Interviewer: What chemical problem does the plasmid replication protein RepB pose for a nanobody?

Designer: Its strands and loops mix nonpolar side chains with charged and polar groups. A binder has to cover greasy surface without stranding those groups away from water. All the structures and outcomes here are computed: a prediction, rather than an experiment, decides each comparison.

Interviewer: The target sequence is: MSGVVFHQVKEGEFRRLAETRTMTKLIAQESKLHPNKFHLVGIDSGKGIAYAIRHGRTSDLRVWRLDILVNQVRDMGFENIEVQLINKTHA

The starting nanobody is: QLQLVESGGGLVQAGGSMRLSCAASRNVEYYLVGWHRQAPGKQRELVAKIFFEGPEYADSVKGRFTISRDNTKNTVYLQMNSLKVEDTAVYYCAATDFLTKESYWGQGTQVTVSS

A model of the two together, with the target as the first chain:
């Protein structure tokens, strides 16, 4: 049995998947490491595949301020995005 | 903390059917949710998992078990058909944040299949 299907892709590939509507849902996921910044995540809901944008030569996922991220989502032709905030950990 | 509570286990004859439920304390739409089982003297194994509408199954249960989710009820189901004695185990629900890989587990529910 394979694990979670999660692909870290470069921005260009992410944009192609979004523009062809291979991804049907976009999510701004709050980063645990970078306060007030978000990862852009795309979901192929029918196949249960998630995509996120990696930083250049590293495996780190890119982050943006939400206002900047929204402009990218609009440029990809999406009219909405869901924002997922970090769940607090109880002591 | 995300809490998961399994229910629906019990005693069933071989060839029968049973549905397990995993009730989450909050929305798990963006989690990978899976059912695992542990038979006596065996290691825990993944049985089925689902992320959005993409289910996956262990070979031993493919065609007999169906995982599904109802996000309006924060619940994930495992429909088990054509049950065999070897399906006897404690079944655990687990939810994993696909990005951070944090996992949360239920307490388990016993399924006993009699011949």
């Amino acid at each position: 049995m394979s694990g979670v299907v999660f692909h870290q892709v470069k921005e260009g590939e992410f944009r192609r998947l979004a523009e062809t509507r291979t991804m049907t849902k976009l999510i701004a996921q709050e980063s645990k490491l970078h306060p007030n910044k978000f990862h852009l995540v795309g979901i192929d809901s029918g196949k249960g595949i998630a995509y996120a944008i990696r930083h250049g030569r590293t495996s780190d996922l890119r982050v943006w301020r939400l206002d900047i991220l929204v402009n990218q989502v609009r440029d990809m032709g999406f009219e909405n995005i869901e924002v997922q905030l970090i769940n607090k950990t109880h002591a | 903390q995300l809490q998961l509570v399994e229910s629906g286990g019990g005693l069933v004859q071989a060839g029968g059917s049973m549905r397990l439920s995993c009730a989450a304390s909050r929305n798990v739409e963006y989690y990978l949710v899976g059912w695992h089982r542990q038979a006596p003297g065996k290691q825990r194994e993944l049985v089925a998992k689902i992320f959005f509408e993409g289910p996956e199954y262990a070979d031993s249960v493919k065609g007999r078990f169906t995982i599904s989710r109802d996000n309006t009820k924060n619940t994930v189901y495992l429909q088990m058909n054509s049950l065999k004695v070897e399906d006897t185990a404690v079944y655990y629900c687990a939810a994993t944040d696909f990005l951070t890989k944090e996992s949360y587990w239920g307490q388990g529910t016993q399924v006993t299949v009699s011949s």

Numbering runs sequentially along each chain, with no antibody scheme. Each round mutates the baseline, meaning the best nanobody so far. The start has no reliable pose, so no contacts can be assigned. Does Y31W in CDR1 with F98P in CDR3 gain or lose affinity?

Designer: It loses predicted affinity, and both mutations are dropped. There is still no reliable pose to explain why.

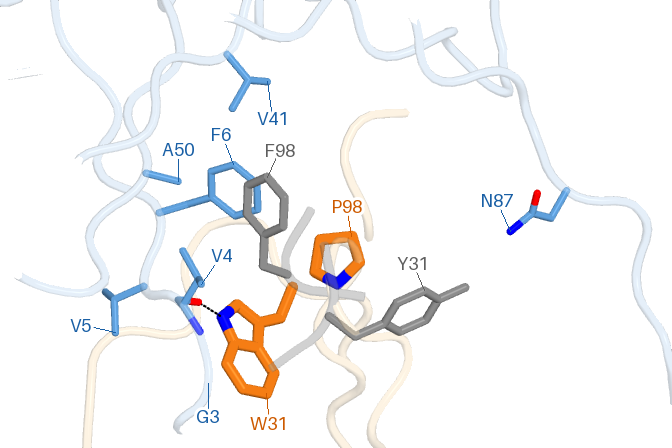
Y31W and F98P near target V5, F6 and V41, with old side chains gray, new ones orange and target residues blue. These views use one predicted model apiece and draw its polar contacts as dashes; the discussion ignores those that don't recur across predictions.

Interviewer: Still without contacts to go on, does E56D in CDR2 raise binding?

Designer: It does in the prediction, and becomes the baseline. A pose emerges, with D56 grazing target M1 and S2. The side chain keeps its charge and loses a methylene, but such faint contacts don't explain the gain.

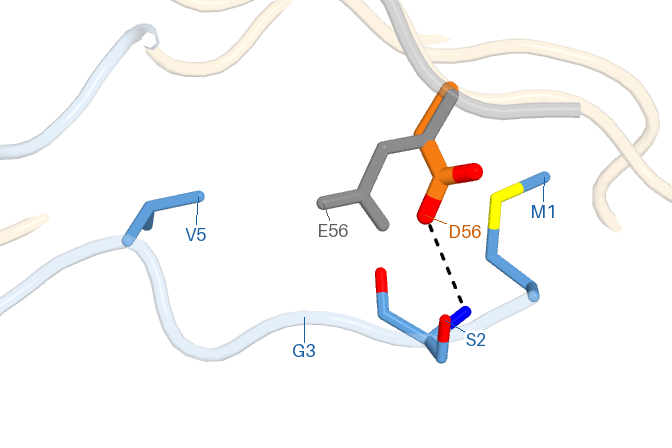
E56D beside target M1, S2 and G3.

Interviewer: Now D56W, A58L and L99V. D56 grazes target M1 and S2, A58 grazes that methionine, and L99 rests on target F6 and Q29. Should I expect binding to change?

Designer: Expect a large change for the worse, with no dependable pose. Added bulk in CDR2 or shorter reach at 99 could be responsible.

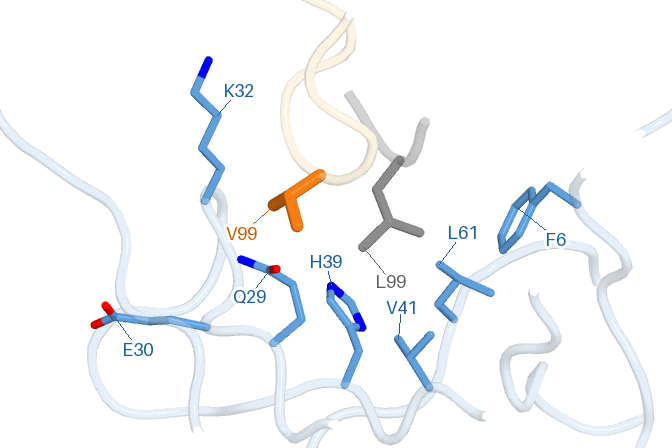
L99V laid onto the earlier design's pose, near target F6, Q29 and H39.

Interviewer: Pair L99V with F51W, where F51 lies against target I43, G48 and A50. Tighter, looser or the same?

Designer: Looser, as modelled, and in a different pose. W51 only brushes target Q29, while V99 moves to target K25 and I43. The larger ring may not fit where phenylalanine sits, though neither mutation is isolated.

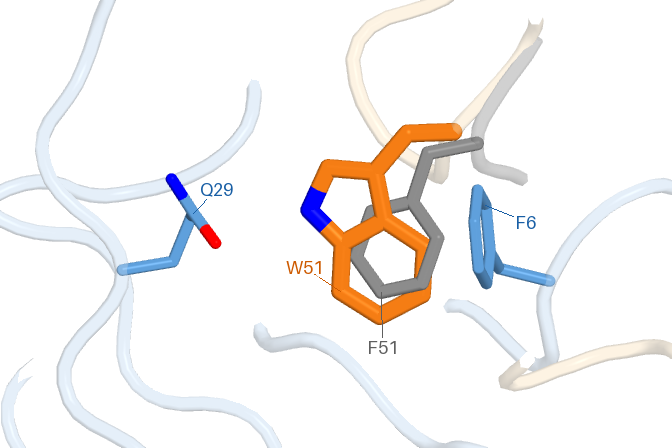
F51W near target F6 and Q29, with the old binder laid onto the new pose.

Interviewer: Y31 has no steady contact with RepB. Is Y31L predicted to be the better binder?

Designer: No, predicted far worse, and the pose becomes uncertain. Contacts don't account for this; the tyrosine may support the nanobody's own loops.

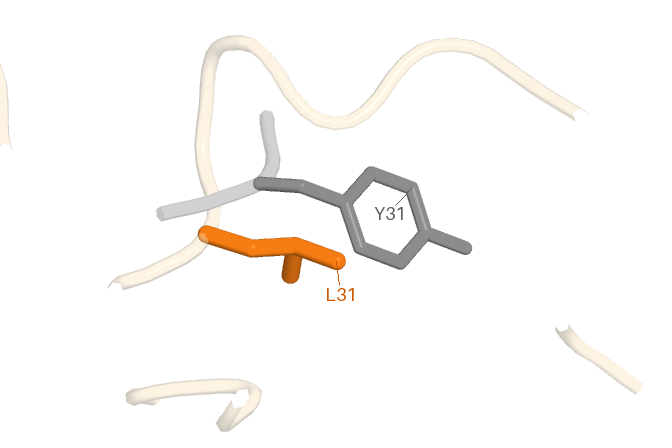
Y31L, with no target residue close enough to draw.

Interviewer: Take P55T, D97N and F98Y. Of the old residues only F98 has steady contacts, with target F6, V41 and A50. Is affinity gained or lost?

Designer: Predicted affinity rises greatly, and all three join the baseline. Y98 keeps the same partners, while T55 and N97 make no steady contact. Nanobody G54 gains a backbone-to-backbone hydrogen bond with target S45, although F51 leaves target I43, and T100 and E102 lose their packing and salt bridge, respectively, with target K32. The loops may settle better, but no single mutation can take the credit.

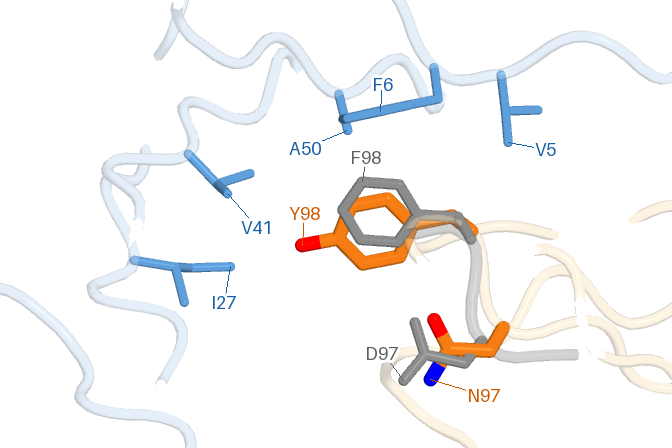
F98Y and D97N near target F6, V41 and A50.

Interviewer: L32 touches target V5, and E53 lies against target S45, their backbones hydrogen-bonded. Does L32N with E53S raise binding?

Designer: It doesn't; predicted binding falls sharply, leaving no reliable pose. Asparagine is probably a poor partner for valine, and losing the acid at 53 may also matter.

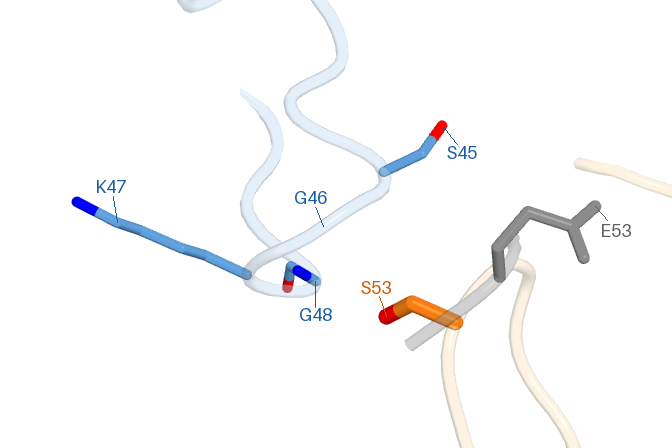
E53S beside target S45, G46 and K47.

Interviewer: Consider F52V, G54A and Y98F. F52 contacts target I43, G54 bonds to target S45, and Y98 covers target F6, V41 and A50. Does binding stay intact?

Designer: It is predicted to worsen, and the pose shifts. V52 meets target S45, A54 skims target K47 and G48, and F98 adds target V4. Nanobody Y30 trades target E82 and Q84 for K25 and I43, and nanobody E29 loses its salt bridge to target K25. Reshaping CDR2 may displace the neighbouring loop too.

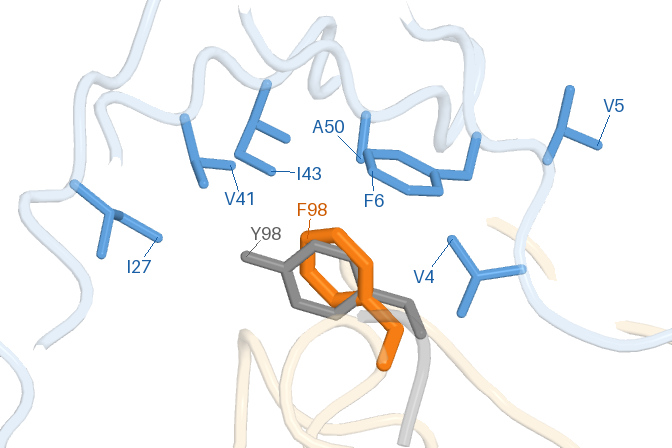
Y98F among target V4, F6, V41 and A50.

Interviewer: What is the verdict on L32E with G54Q, replacing partners of target V5 and S45?

Designer: Much looser predicted binding, with no settled pose. A charge against valine could be costly, as could a side chain where the turn may need glycine's flexibility.

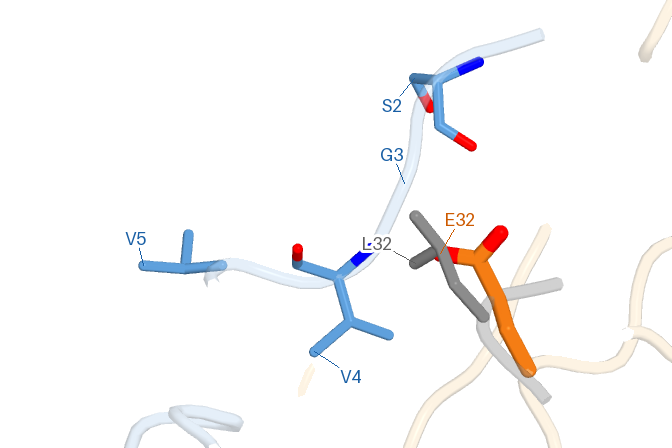
L32E near target G3, V4 and V5.

Interviewer: F51 now covers target V5, G48, I49 and A50; Y57 brushes target M1; L99 meets target F6 and Q29. Do F51T, Y57W and L99V make a better binder?

Designer: No, predicted far worse, without a trustworthy pose. Shrinking two nonpolar contacts is a plausible cause. Each variant carrying L99V has fared worse, but always alongside other mutations.

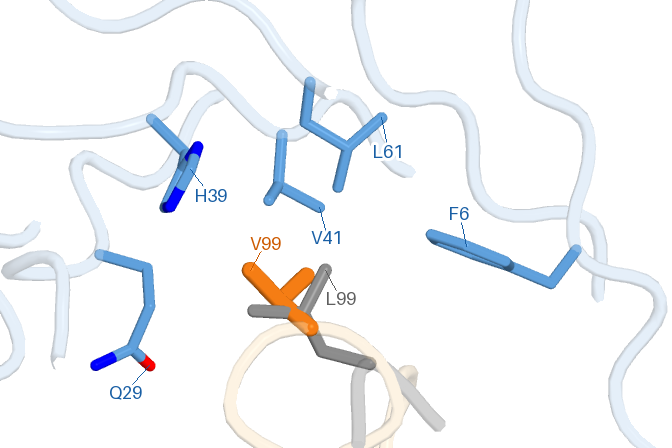
L99V near target F6, Q29 and V41.

Interviewer: F51W, F52W and G54Y enlarge the residues facing target G48 to A50, I43 and S45, respectively. Gain or loss?

Designer: A large loss of predicted affinity, and no clear pose. CDR2 probably lacks room for that much bulk against RepB.

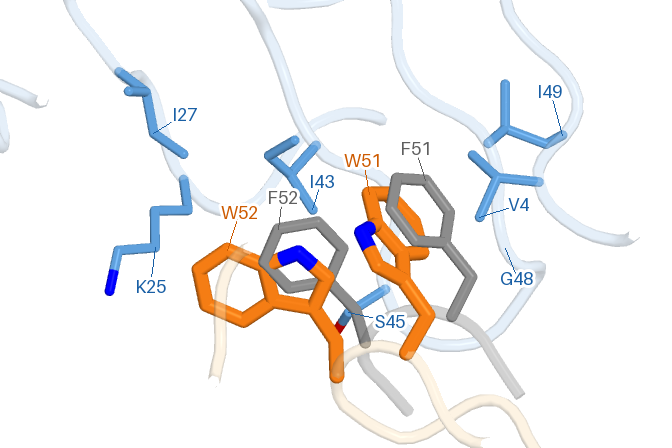
F51W and F52W near target I43, S45 and G48.

Interviewer: V28 in CDR1 makes no lasting target contact. Does V28I raise binding?

Designer: It doesn't; computed binding is about flat, so the baseline keeps valine. I28 makes no lasting contact either, which probably leaves its extra carbon with little to do.

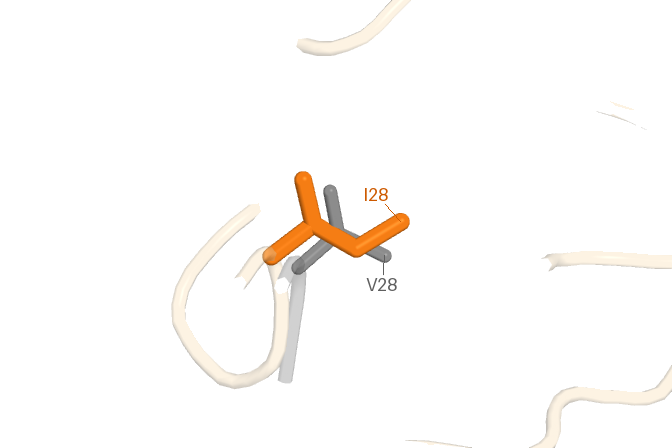
V28I, with no target residue near enough to show.

Interviewer: Should I expect F51Q alone to change binding, given that ring's contacts with target V5 and G48 to A50?

Designer: Yes, much for the worse in the prediction, and the pose is no longer reliable. This isolates position 51, suggesting that a flexible polar amide cannot replace a flat nonpolar ring on that patch.

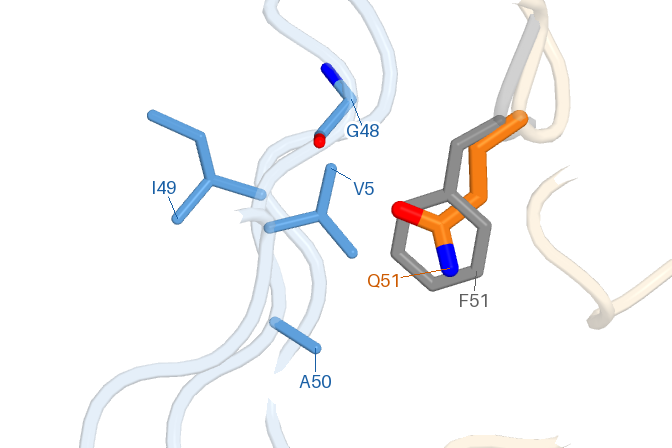
F51Q laid onto the earlier design's pose, near target V5, G48, I49 and A50.

Interviewer: K49 lies along target M1 and hydrogen-bonds to the backbone of target S2. Is K49D tighter, looser or the same?

Designer: Far looser, as computed, with no dependable pose. Aspartate is shorter, oppositely charged and unable to donate that bond, so it probably gives up the hold on RepB's N-terminus.

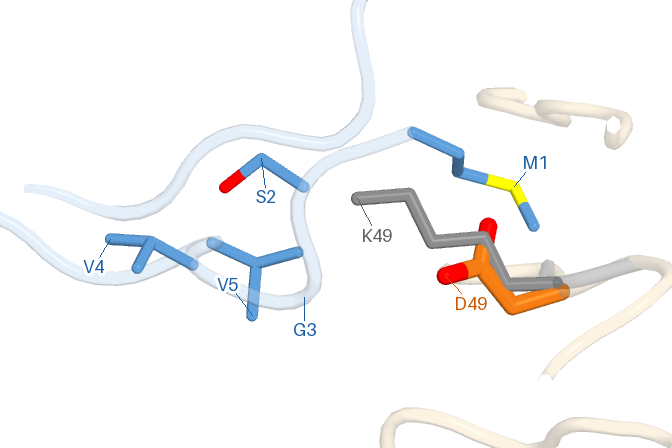
K49D laid onto the earlier design's pose, near target M1, S2 and G3.

Interviewer: Combine V28I, E53R and Y98P. V28 has no steady partner, E53 holds target S45, and Y98 sits on target F6, V41 and A50. A better binder?

Designer: No, predicted far worse, in another pose. R53 bonds to the backbone of target G46 and K47, P98 touches target V4 and F6, and I28 remains unengaged. Since V28I alone is neutral, suspicion falls on the charge reversal or proline's constraint on CDR3.

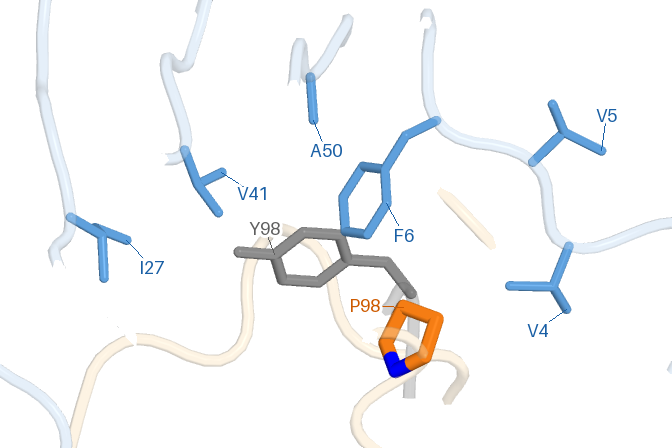
Y98P near target V4, F6 and V41.

Interviewer: Does E53I alone, at that same contact with target S45, gain or lose affinity?

Designer: It loses a great deal of predicted affinity, and the pose becomes uncertain. Although the hydrogen bond uses backbone atoms, a branched, greasy side chain may disfavor the loop shape it needs. Negative charge near target K47 might also help.

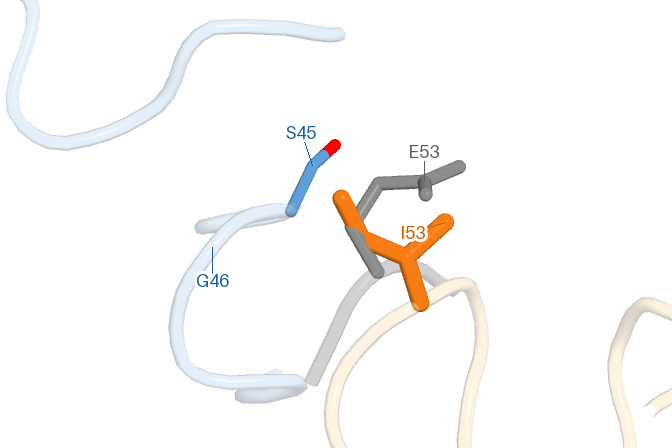
E53I beside target S45 and G46.

Interviewer: Y98 contacts target F6, V41 and A50, and L99 contacts target F6 and Q29. Does Y98I with L99I raise binding?

Designer: It does, as modelled, and both enter the baseline. I98 touches only target F6, while I99 adds target H39 and V41. F51 regains target I43, Y30 gains packing against target E82, and K49 moves its bond to target G3. The E29 salt bridge and G54 hydrogen bond from the nanobody disappear, so neither seems essential. The isoleucines may share this nonpolar surface better, though their separate effects are unknown.

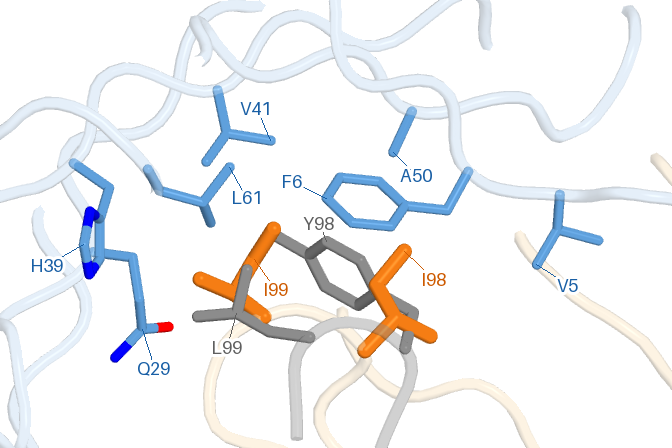
Y98I and L99I near target F6, Q29, H39 and V41.

Interviewer: Y30 spans target K25, I27, E82 and Q84, while E53 meets target S45 and G46. Should Y30Q with E53D leave binding intact?

Designer: Yes, predicted binding is about the same, and the baseline stays. Q30 keeps target I27 and hydrogen-bonds to target E82. D53 preserves glutamate's contacts, including the backbone bond, though F51 loses target I43. That fits a preference for an acid at 53 and some latitude at 30.

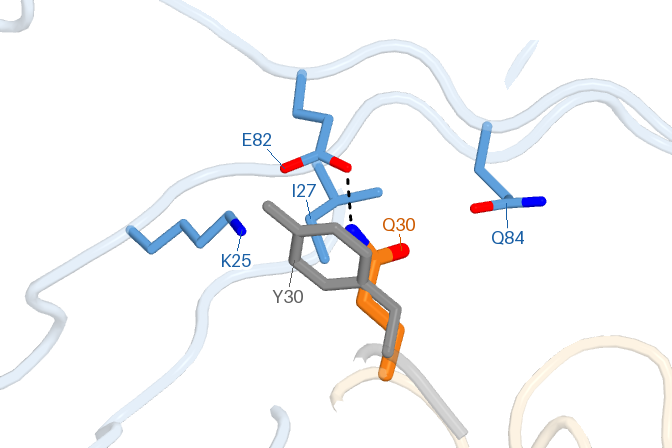
Y30Q among target K25, I27, E82 and Q84.

Interviewer: Which design is best overall?

Designer: The one carrying P55T, E56D, D97N, F98I and L99I relative to the start. It is predicted to bind far better, with a confidently modelled interface. Its sequence is: QLQLVESGGGLVQAGGSMRLSCAASRNVEYYLVGWHRQAPGKQRELVAKIFFEGTDYADSVKGRFTISRDNTKNTVYLQMNSLKVEDTAVYYCAATNIITKESYWGQGTQVTVSS

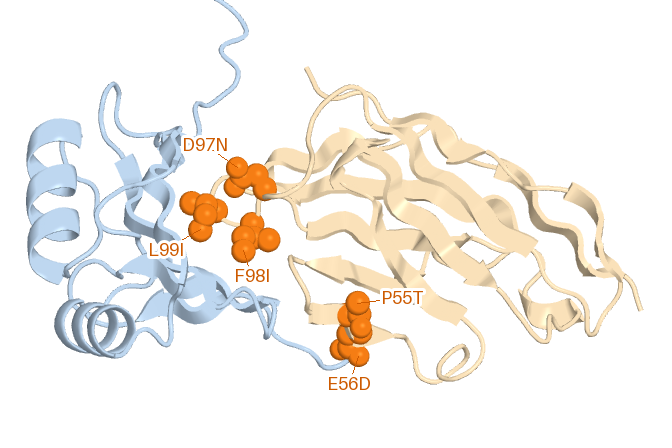
The whole final complex, with the target pale blue, the binder pale orange and side chains that differ from the start as orange spheres.

Interviewer: So what does RepB want from a binder?

Designer: The predictions favor two nonpolar anchors: F51 against target I43, G48 and A50, supported by F52, and isoleucines at 98 and 99 around target F6 and V41. They also favor lysine at 49 and aspartate at 56, which both end up against target M1 and bonded to the backbone of target G3, and an acid at 53, whose backbone pairs with target S45.

Around these, Y30 covers target I27 and its neighbours, N97 bonds to target Q29, T100 and E102 engage target K32, and Y104 bonds to target N87.

The predictions argue against glutamine at 51, aspartate at 49, isoleucine at 53 and leucine at 31, even though Y31 has no steady target contact. With less certainty, because the mutations come in groups, they favor keeping L32 and G54 and avoiding extra bulk in CDR2, proline at 98 and valine at 99.